Mutating a nanobody against the CRISPR-associated endoribonuclease Cas2

Target, Cas2 from Actinomycetota: MARRRYLLAYDIRDERRLRAVANCVEGYGHRMQYSVFICDLSPAELVFLRTDIDQLICHSEDSIMLIDLGSSDNPSGIVFLGRHQRLPDRGATII

Starting nanobody: EVQLVESGGGLVQPGGSLRLSCTASGMISDITIMGWYRQAPGNQRELAATISKYGSTLYADSVKGRFTISRDKNTVYLQMNSLKPEDTAVYYCHLWGLTSGGRHEDYWGQGTQVTVSS

The predicted pose of the binder on its target:
Amino acid sequence: MARRRYLLAYDIRDERRLRAVANCVEGYGHRMQYSVFICDLSPAELVFLRTDIDQLICHSEDSIMLIDLGSSDNPSGIVFLGRHQRLPDRGATII
Amino acid sequence: EVQLVESGGGLVQPGGSLRLSCTASGMISDITIMGWYRQAPGNQRELAATISKYGSTLYADSVKGRFTISRDKNTVYLQMNSLKPEDTAVYYCHLWGLTSGGRHEDYWGQGTQVTVSS
Repeated sequence: MARRRYLLAYDIRDERRLRAVANCVEGYGHRMQYSVFICDLSPAELVFLRTDIDQLICHSEDSIMLIDLGSSDNPSGIVFLGRHQRLPDRGATII
Repeated sequence: EVQLVESGGGLVQPGGSLRLSCTASGMISDITIMGWYRQAPGNQRELAATISKYGSTLYADSVKGRFTISRDKNTVYLQMNSLKPEDTAVYYCHLWGLTSGGRHEDYWGQGTQVTVSS
């Protein structure tokens, strides 16, 4: 299973839904900021993440941004200012 | 550290049923995905069924309608009905989850043989 790195950011307008979405995304990735995660996902894992989030959000009020950062770990393309979490190490899993 | 214990395989006639189970134990804090892959002799390992901790499921087209995956915390079950000779394979339990080391890891069971033969 080849994994690609995604940046996931969300803006959830309800406190209960916010907690549910955050808990869900923690199962798939690593928190970088309050509502920003890095997720290293296979195609199947991405399908599960999108499906699980889709069941939790209010489509008229909430927004999710998912950006494909590719298969390479290129820190020079990401710039941090101020306090930040360390980017997770990327592992390739071959089955 | 992390151990997967599979059970429920065996020999069954075409049209029969089997129920696989797999329990994860050890140093794992959050299991996001559990499921089964299968491998027939001479073939690559392929997905049979997977389930997220939120209940979302994914099935291979070849088993859809006949297999049902379910999960109770760290135990995953596969109900296999209307079994065909083409379902003969070693079935491997798989999990993907967060370990104490702080990153998601894949873990595989040792496999259980399912044989469908008259």

The site centers on two helical stretches of the target, one carrying Gly27 and Tyr28, the other Glu45, Phe48 and Asp52, with Arg3 alongside. The nanobody's CDR1 touches both stretches, CDR2 lies mostly along the second, and CDR3 reaches the first as well as Arg3 and Glu45. All structures here are computed rather than measured, so every effect on binding is a prediction.

Numbering is sequential along each chain, not an antibody scheme. Mutations are always in the nanobody, and each mutant is built from and compared with the reference, the best design so far.

Are Thr50 to Trp and Lys53 to His in CDR2, with Asp106 to Trp in CDR3, expected to enhance or reduce affinity? Prediction: to reduce it greatly. In the reference, Thr50 rests against target Phe48, Lys53 grazes target Asn23 and Gly27, and Asp106 forms a salt bridge with target Arg3. The mutant cannot be placed reliably, so its contacts are unknown. Added bulk and the missing charge are both plausible causes.

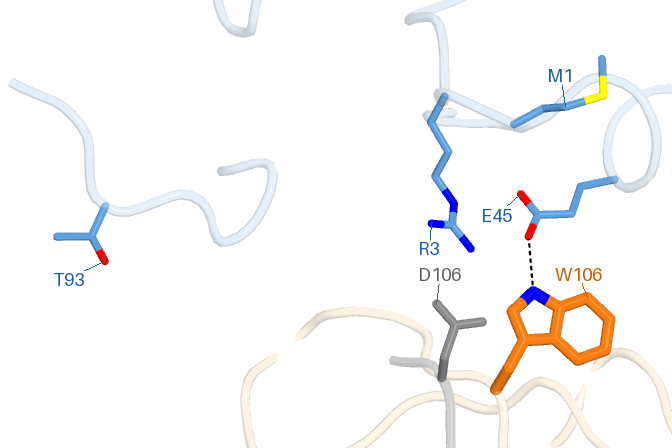
Asp106 to Trp near target Arg3 and Glu45, with the old side chain gray, the new one orange and target residues blue. Each close-up shows one of several predicted models, with close polar atoms joined by dashes; the text goes by what most predictions agree on, which may be fewer bonds.

Which direction does binding move with Lys53 to Glu, plus His104 to Glu and Asp106 to Asn in CDR3? Prediction: downward. His104 had hydrogen-bonded to the backbone of target Gly27 and lain along target Tyr28 and Gly29. Glu104 instead pairs with target Arg3, close to the like charge of target Glu45, while Glu53 and Asn106 find no lasting partner. The nanobody shifts, and the relocated salt bridge apparently cannot cover the losses.

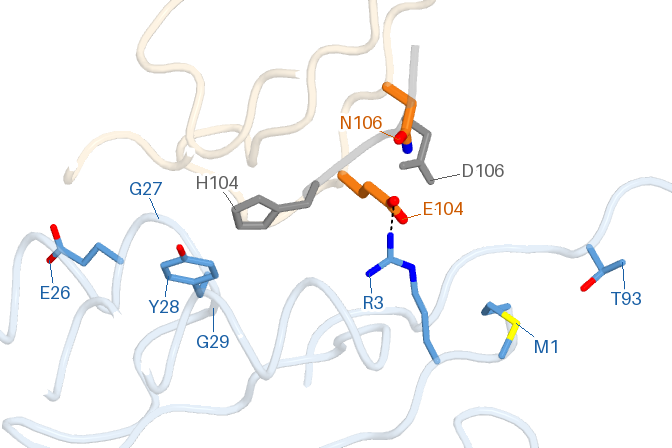
His104 to Glu and Asp106 to Asn, with target Arg3 and Glu26 through Gly29.

Is there any binding benefit from Tyr54 to Thr, Ser56 to Thr and Leu58 to Ile in CDR2, with Asp106 to Gly? Prediction: none, the set is a liability. Thr54 hydrogen-bonds to target Asp52 but gives up tyrosine's bonds to the backbone of target Asn23 and Cys24. Thr56 keeps serine's bond to target Asp52 and adds target Gln55, yet leaves target Phe48, which Ile58 still touches. Gly106 has no side chain to pair with target Arg3. The losses seem to outweigh the new bonds.

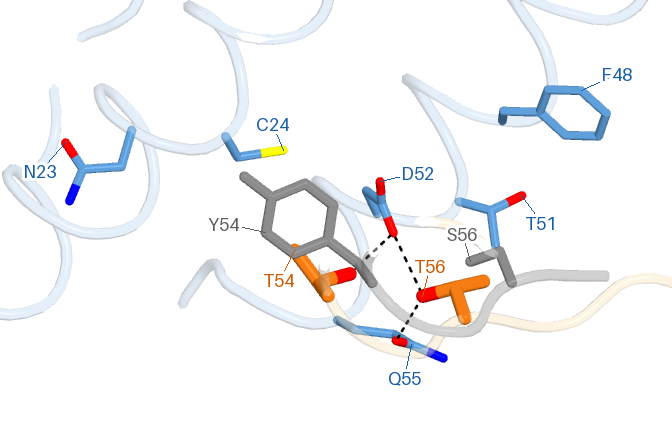
Ser56 to Thr and Tyr54 to Thr, with target Cys24, Phe48, Asp52 and Gln55.

Would Ser56 to Asp alone hurt the nanobody's grip? Prediction: yes, it would weaken binding. Aspartate still touches target Phe48 and Thr51, but replaces a hydrogen bond to target Asp52 with a neighboring negative charge. The nanobody's Ser52 also loses its bond to that residue. Repulsion is the likely cause, despite a new salt bridge from nanobody Arg103 to target Asp89.

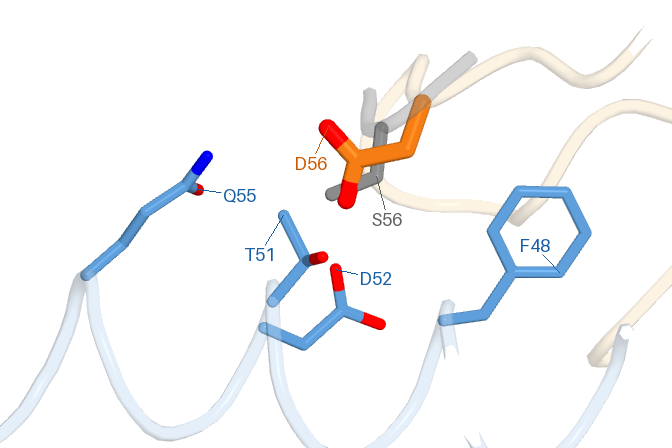
Ser56 to Asp beside target Phe48, Thr51 and Asp52.

Is the interaction likely to be reinforced by Thr32 to His in CDR1, with His94 to Ile and Trp96 to Gly in CDR3? Prediction: no, likely severely undermined. No dependable complex emerges. In the reference, Thr32 sits against target Gly27 and Tyr28, His94 has no regular partner, and Trp96 spans target Arg3, Tyr28 and Glu45. Removing that broad ring is an obvious suspect, though it is not tested alone.

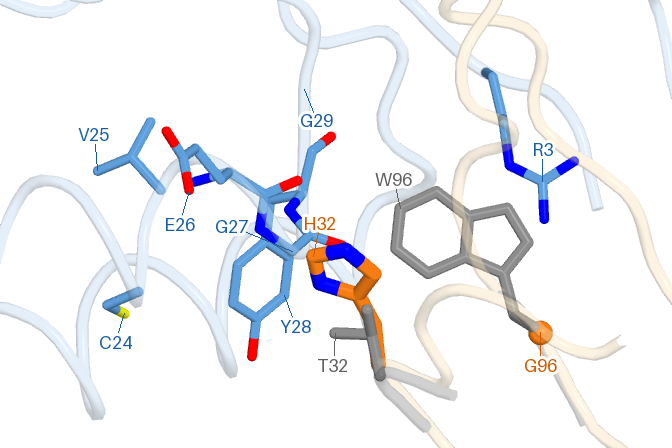
Trp96 to Gly and Thr32 to His, laid onto the reference pose near target Arg3, Gly27 and Tyr28.

Is Lys53 to Glu alone expected to enhance or reduce affinity? Prediction: neither. Lysine only brushes target Asn23 and Gly27, and glutamate makes no persistent contact, so this charge seems to matter little. That points to the CDR3 mutations as the trouble in the earlier mutant containing Glu53.

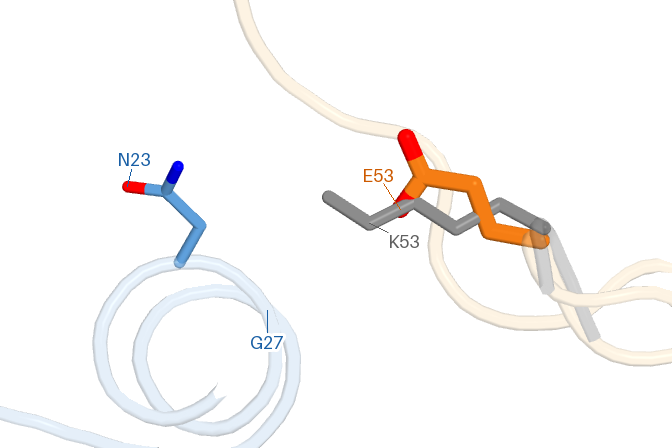
Lys53 to Glu near target Asn23 and Gly27.

Which direction does binding move with Thr50 to Pro? Prediction: upward. Both residues lie against target Phe48, but proline offers the aromatic ring a compact, wholly nonpolar surface and restricts the backbone. That may settle CDR2, where Leu58 now reaches target Val47, although nanobody His104 loses some contact with target Gly27. This mutant becomes the reference.

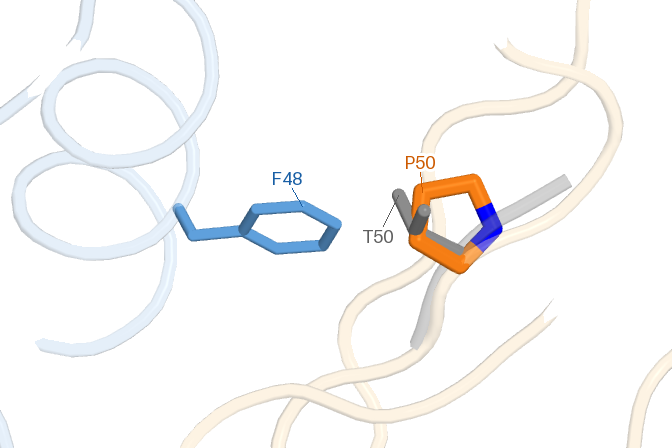
Thr50 to Pro beside target Phe48.

Is there any binding benefit from His104 to Arg? Prediction: no benefit, no harm. Histidine bonds to the backbone of target Gly27 and touches target Tyr28. The longer arginine bonds to the backbone of target Glu26, Gly27 and Gly29, a good match for its several hydrogen-bond donors. The contacts do not explain why this brings no gain, and His104 stays.

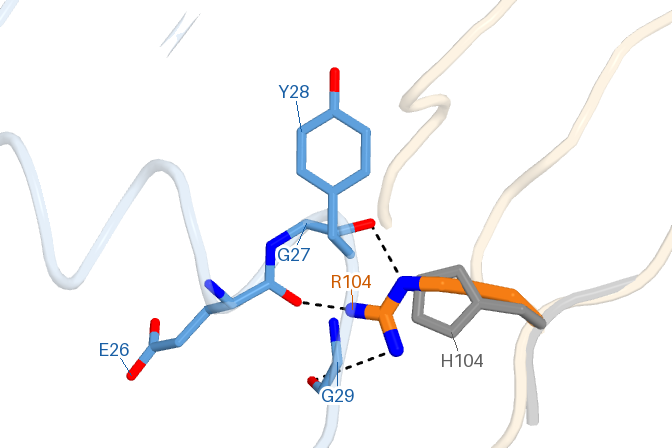
His104 to Arg along target Glu26 through Gly29.

Would Pro50 to Leu, Tyr54 to Lys and Ser56 to Asp hurt the grip? Prediction: yes, binding would weaken. Leu50 still meets target Phe48, but nanobody Leu58 loses target Val47. Lys54 trades contact with target Cys24 and Asp52 for a hydrogen bond to target Gln55. Asp56 again puts negative charge beside target Asp52, a change already unfavorable alone.

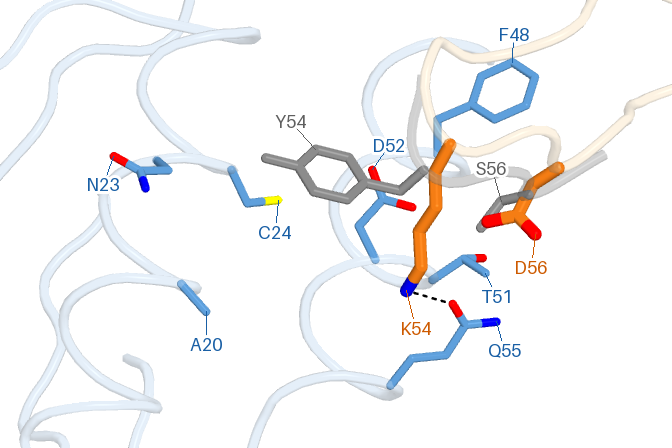
Ser56 to Asp and Tyr54 to Lys, with target Cys24, Asp52 and Gln55.

Is the interaction likely to be reinforced by Tyr54 to Ser? Prediction: no, likely left as is. Serine gives up the ring's contact with target Cys24 and hydrogen-bonds to target Asp52, while nanobody Ser52 and Ser56 lose their bonds to that carboxylate. The exchange appears roughly even, suggesting the ring is dispensable. The reference keeps Tyr54.

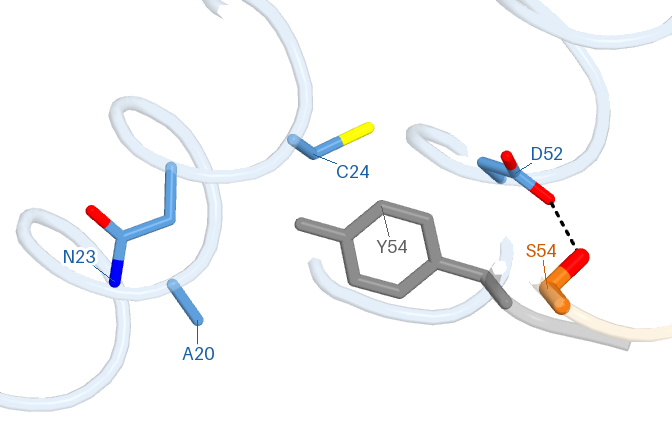
Tyr54 to Ser near target Asn23, Cys24 and Asp52.

Are Thr32 to Val and Ile33 to Val in CDR1, with Ser56 to Asn and His104 to Arg, expected to enhance or reduce affinity? Prediction: to enhance it. Val32 loses threonine's backbone bond to target Gly27 but stays against it and target Tyr28. Val33 keeps target Phe48 and withdraws from the charged target Glu45. Asn56, uncharged like serine, preserves bonds to target Asp52 and Gln55, and Arg104 again engages the target backbone. Since Arg104 was neutral alone, the gain probably involves the other mutations. All four enter the reference.

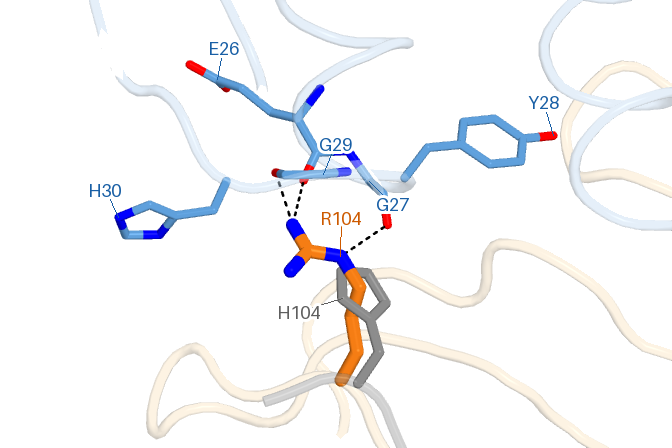
His104 to Arg, with target Glu26 through His30.

Which direction does binding move with Asp30 to Leu and Val32 to Asn in CDR1, plus Pro50 to Tyr? Prediction: steeply downward. Leu30 meets target Gly27 more fully than aspartate did, Asn32 keeps valine's partners, and Tyr50 still touches target Phe48. However, nanobody Asn56, Leu58 and Arg104 lose contact with target Phe48, Val47 and Gly27, respectively. Bulk at 50 may displace its neighbors, or a polar amide at 32 may suit target Tyr28 poorly.

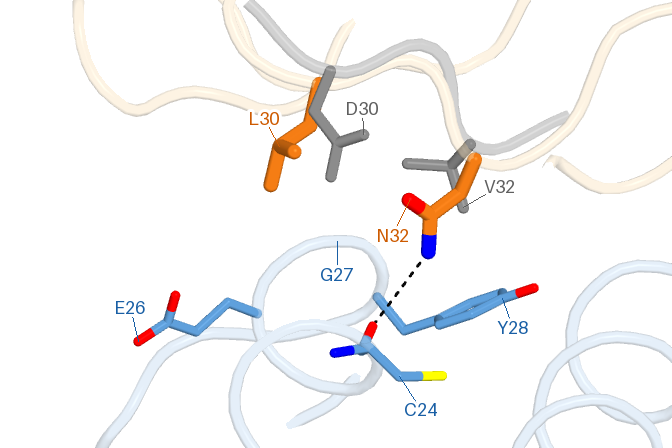
Val32 to Asn and Asp30 to Leu near target Gly27 and Tyr28.

Is there any binding benefit from Ile51 to His and Tyr54 to Leu in CDR2, with Trp96 to Asn? Prediction: none, the set is a major liability. Position 51 remains at the fringe of target Phe48, and Leu54 keeps tyrosine's partners except target Cys24. Tryptophan had covered target Arg3, Tyr28, Leu41 and Glu45, whereas the small, polar Asn96 only skims the two charged ones. Nanobody Arg104 also loses backbone bonds on balance. The vacated surface at 96 is the likeliest explanation.

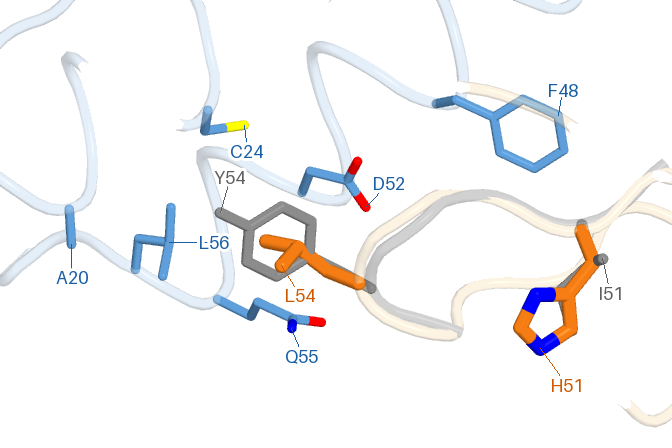
Tyr54 to Leu and Ile51 to His, with target Cys24, Phe48, Asp52 and Leu56.

Would Pro50 to Ile, Asn56 to Trp and Trp96 to His hurt the grip? Prediction: yes, binding would weaken greatly. The nanobody adopts a different pose. Ile50 moves from target Phe48 to target Ala44 and Val47, Trp56 abandons target Asp52 and Gln55 for target Arg50, and His96 leaves tryptophan's patch for target Phe48 and Asp52. With everything rearranged, no single mutation can be blamed.

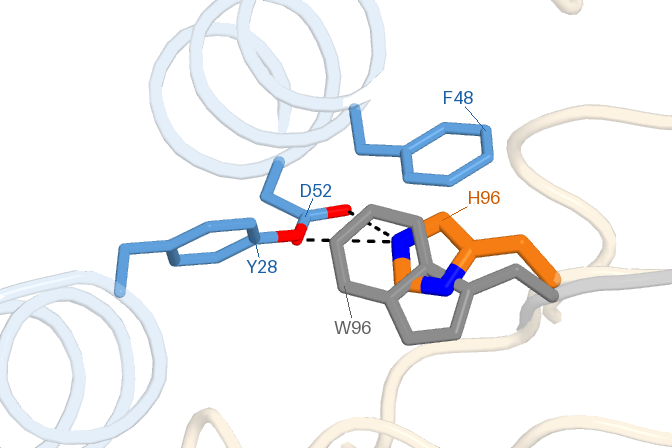
Trp96 to His with target Tyr28, Phe48 and Asp52, the old nanobody laid onto the new pose.

Is the interaction likely to be reinforced by Asp30 to Asn, Pro50 to Ile, Leu58 to Thr and Arg104 to Ser? Prediction: no, likely badly undermined. The complex is too uncertain to read. Asp30 had little contact to lose, but Pro50 and Leu58 covered target Phe48, with Leu58 also on target Ala44 and Val47, and Arg104 held the target backbone. Threonine offers less nonpolar surface and serine less reach, so both regions may suffer together.

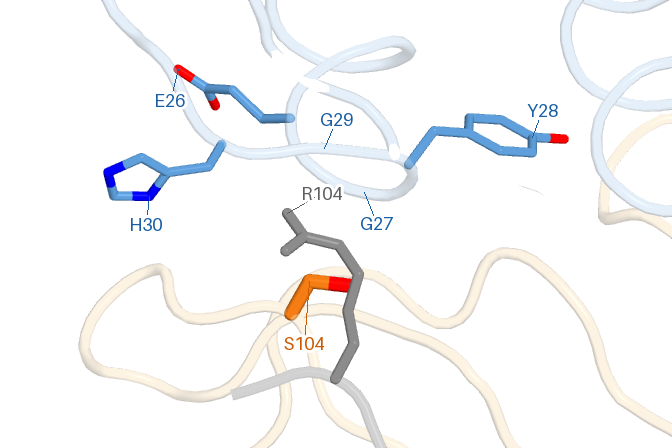
Arg104 to Ser near target Glu26 through His30.

Are Asp30 to Arg, Tyr54 to Ser and, in CDR3, Leu98 to Phe expected to enhance or reduce affinity? Prediction: to enhance it. Aspartate only grazed target Gly27, while Arg30 reaches far enough to hydrogen-bond to the backbone of target Asn23. Leucine scarcely met target Glu26, while Phe98 lies against target Gly27, whose lack of a side chain leaves room for a ring. Ser54 bonds to target Asp52 as nanobody Ser52 lets go. Ser54 was neutral in an earlier reference, so Arg30, Phe98 or both probably supply the gain. All three are carried forward.

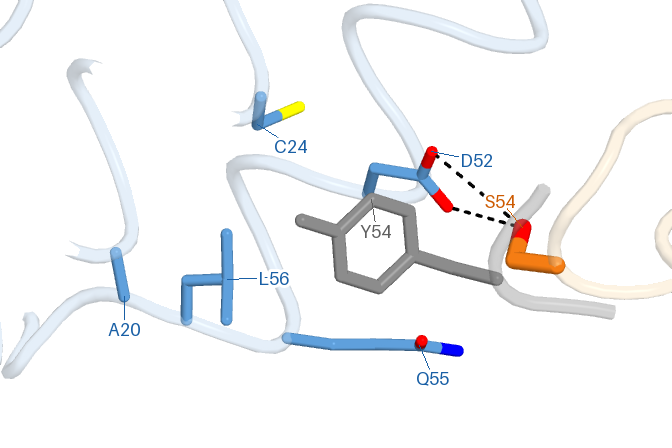
Tyr54 to Ser, with target Cys24, Asp52, Gln55 and Leu56.

Which direction does binding move with Ser54 to Tyr, Asn56 to Ser and Leu58 to Tyr? Prediction: sharply downward. Tyr54 exchanges its bond to target Asp52 for contact with that residue, target Cys24 and target Leu56. Ser56 still bonds to target Asp52 but leaves target Phe48. Tyr58 keeps target Phe48 yet loses target Ala44 and Val47. Tyr54 and Ser56 both served in earlier references, which casts suspicion on Tyr58, perhaps too bulky and polar for this patch.

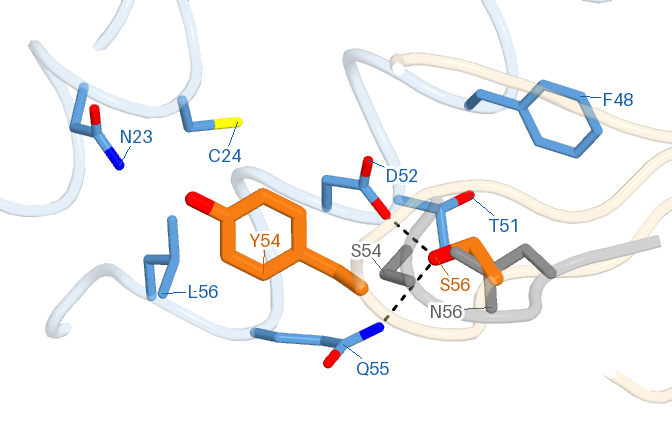
Asn56 to Ser and Ser54 to Tyr, with target Cys24, Phe48, Asp52 and Gln55.

Is there any binding benefit from Ile51 to Phe? Prediction: none, it is a liability. Neither side chain does more than brush target Phe48, but nanobody Leu58 loses target Val47. The effect is probably indirect, with the larger ring perhaps disturbing the shape of CDR2.

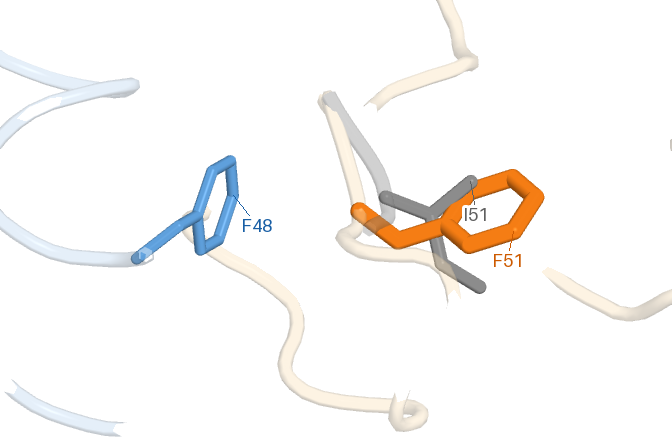
Ile51 to Phe near target Phe48.

The best design overall is the reference carrying Asp30 to Arg, Thr32 to Val, Ile33 to Val, Thr50 to Pro, Tyr54 to Ser, Ser56 to Asn, Leu98 to Phe and His104 to Arg. It is predicted to bind far better than the starting nanobody, with a confidently modeled interface.

Final nanobody: EVQLVESGGGLVQPGGSLRLSCTASGMISRIVVMGWYRQAPGNQRELAAPISKSGNTLYADSVKGRFTISRDKNTVYLQMNSLKPEDTAVYYCHLWGFTSGGRREDYWGQGTQVTVSS

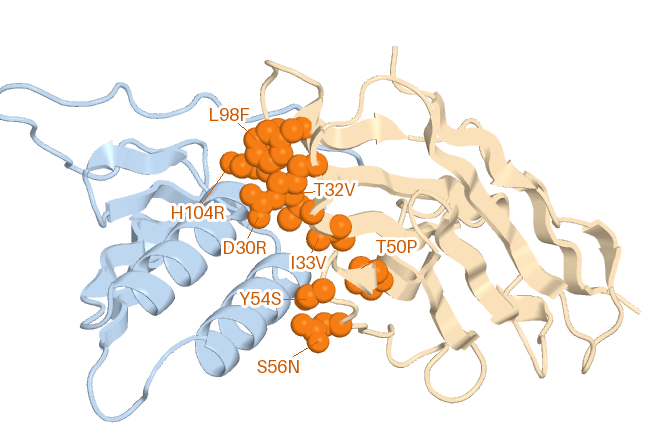
The whole final complex, with the target pale blue, the nanobody pale orange and side chains that differ from the start as orange spheres.

Against this target, the predictions favor compact nonpolar side chains around target Phe48: Val33, Pro50 and Leu58 in the nanobody, with Ile51 left in place. Pro50 is the only gain shown by a single mutation. Target Asp52 is well served by uncharged hydrogen-bond donors such as Ser54 and Asn56, although tyrosine at 54 scores no worse in a direct comparison of predicted binding. Around target Asn23 through Gly29, the favored combination is Val32 and Phe98 for close contact, with Arg30 and Arg104 reaching the backbone. It also retains the broad ring of Trp96 across target Arg3, Tyr28, Leu41 and Glu45, and the salt bridge from Asp106 to target Arg3.

The clearest things to avoid are aspartate at nanobody position 56 and phenylalanine at 51, each unfavorable alone. Large aromatics at 50 or 58, and any replacement of Trp96 or Asp106, appear only in mutants predicted to bind worse, but always alongside other mutations, so those warnings are less certain.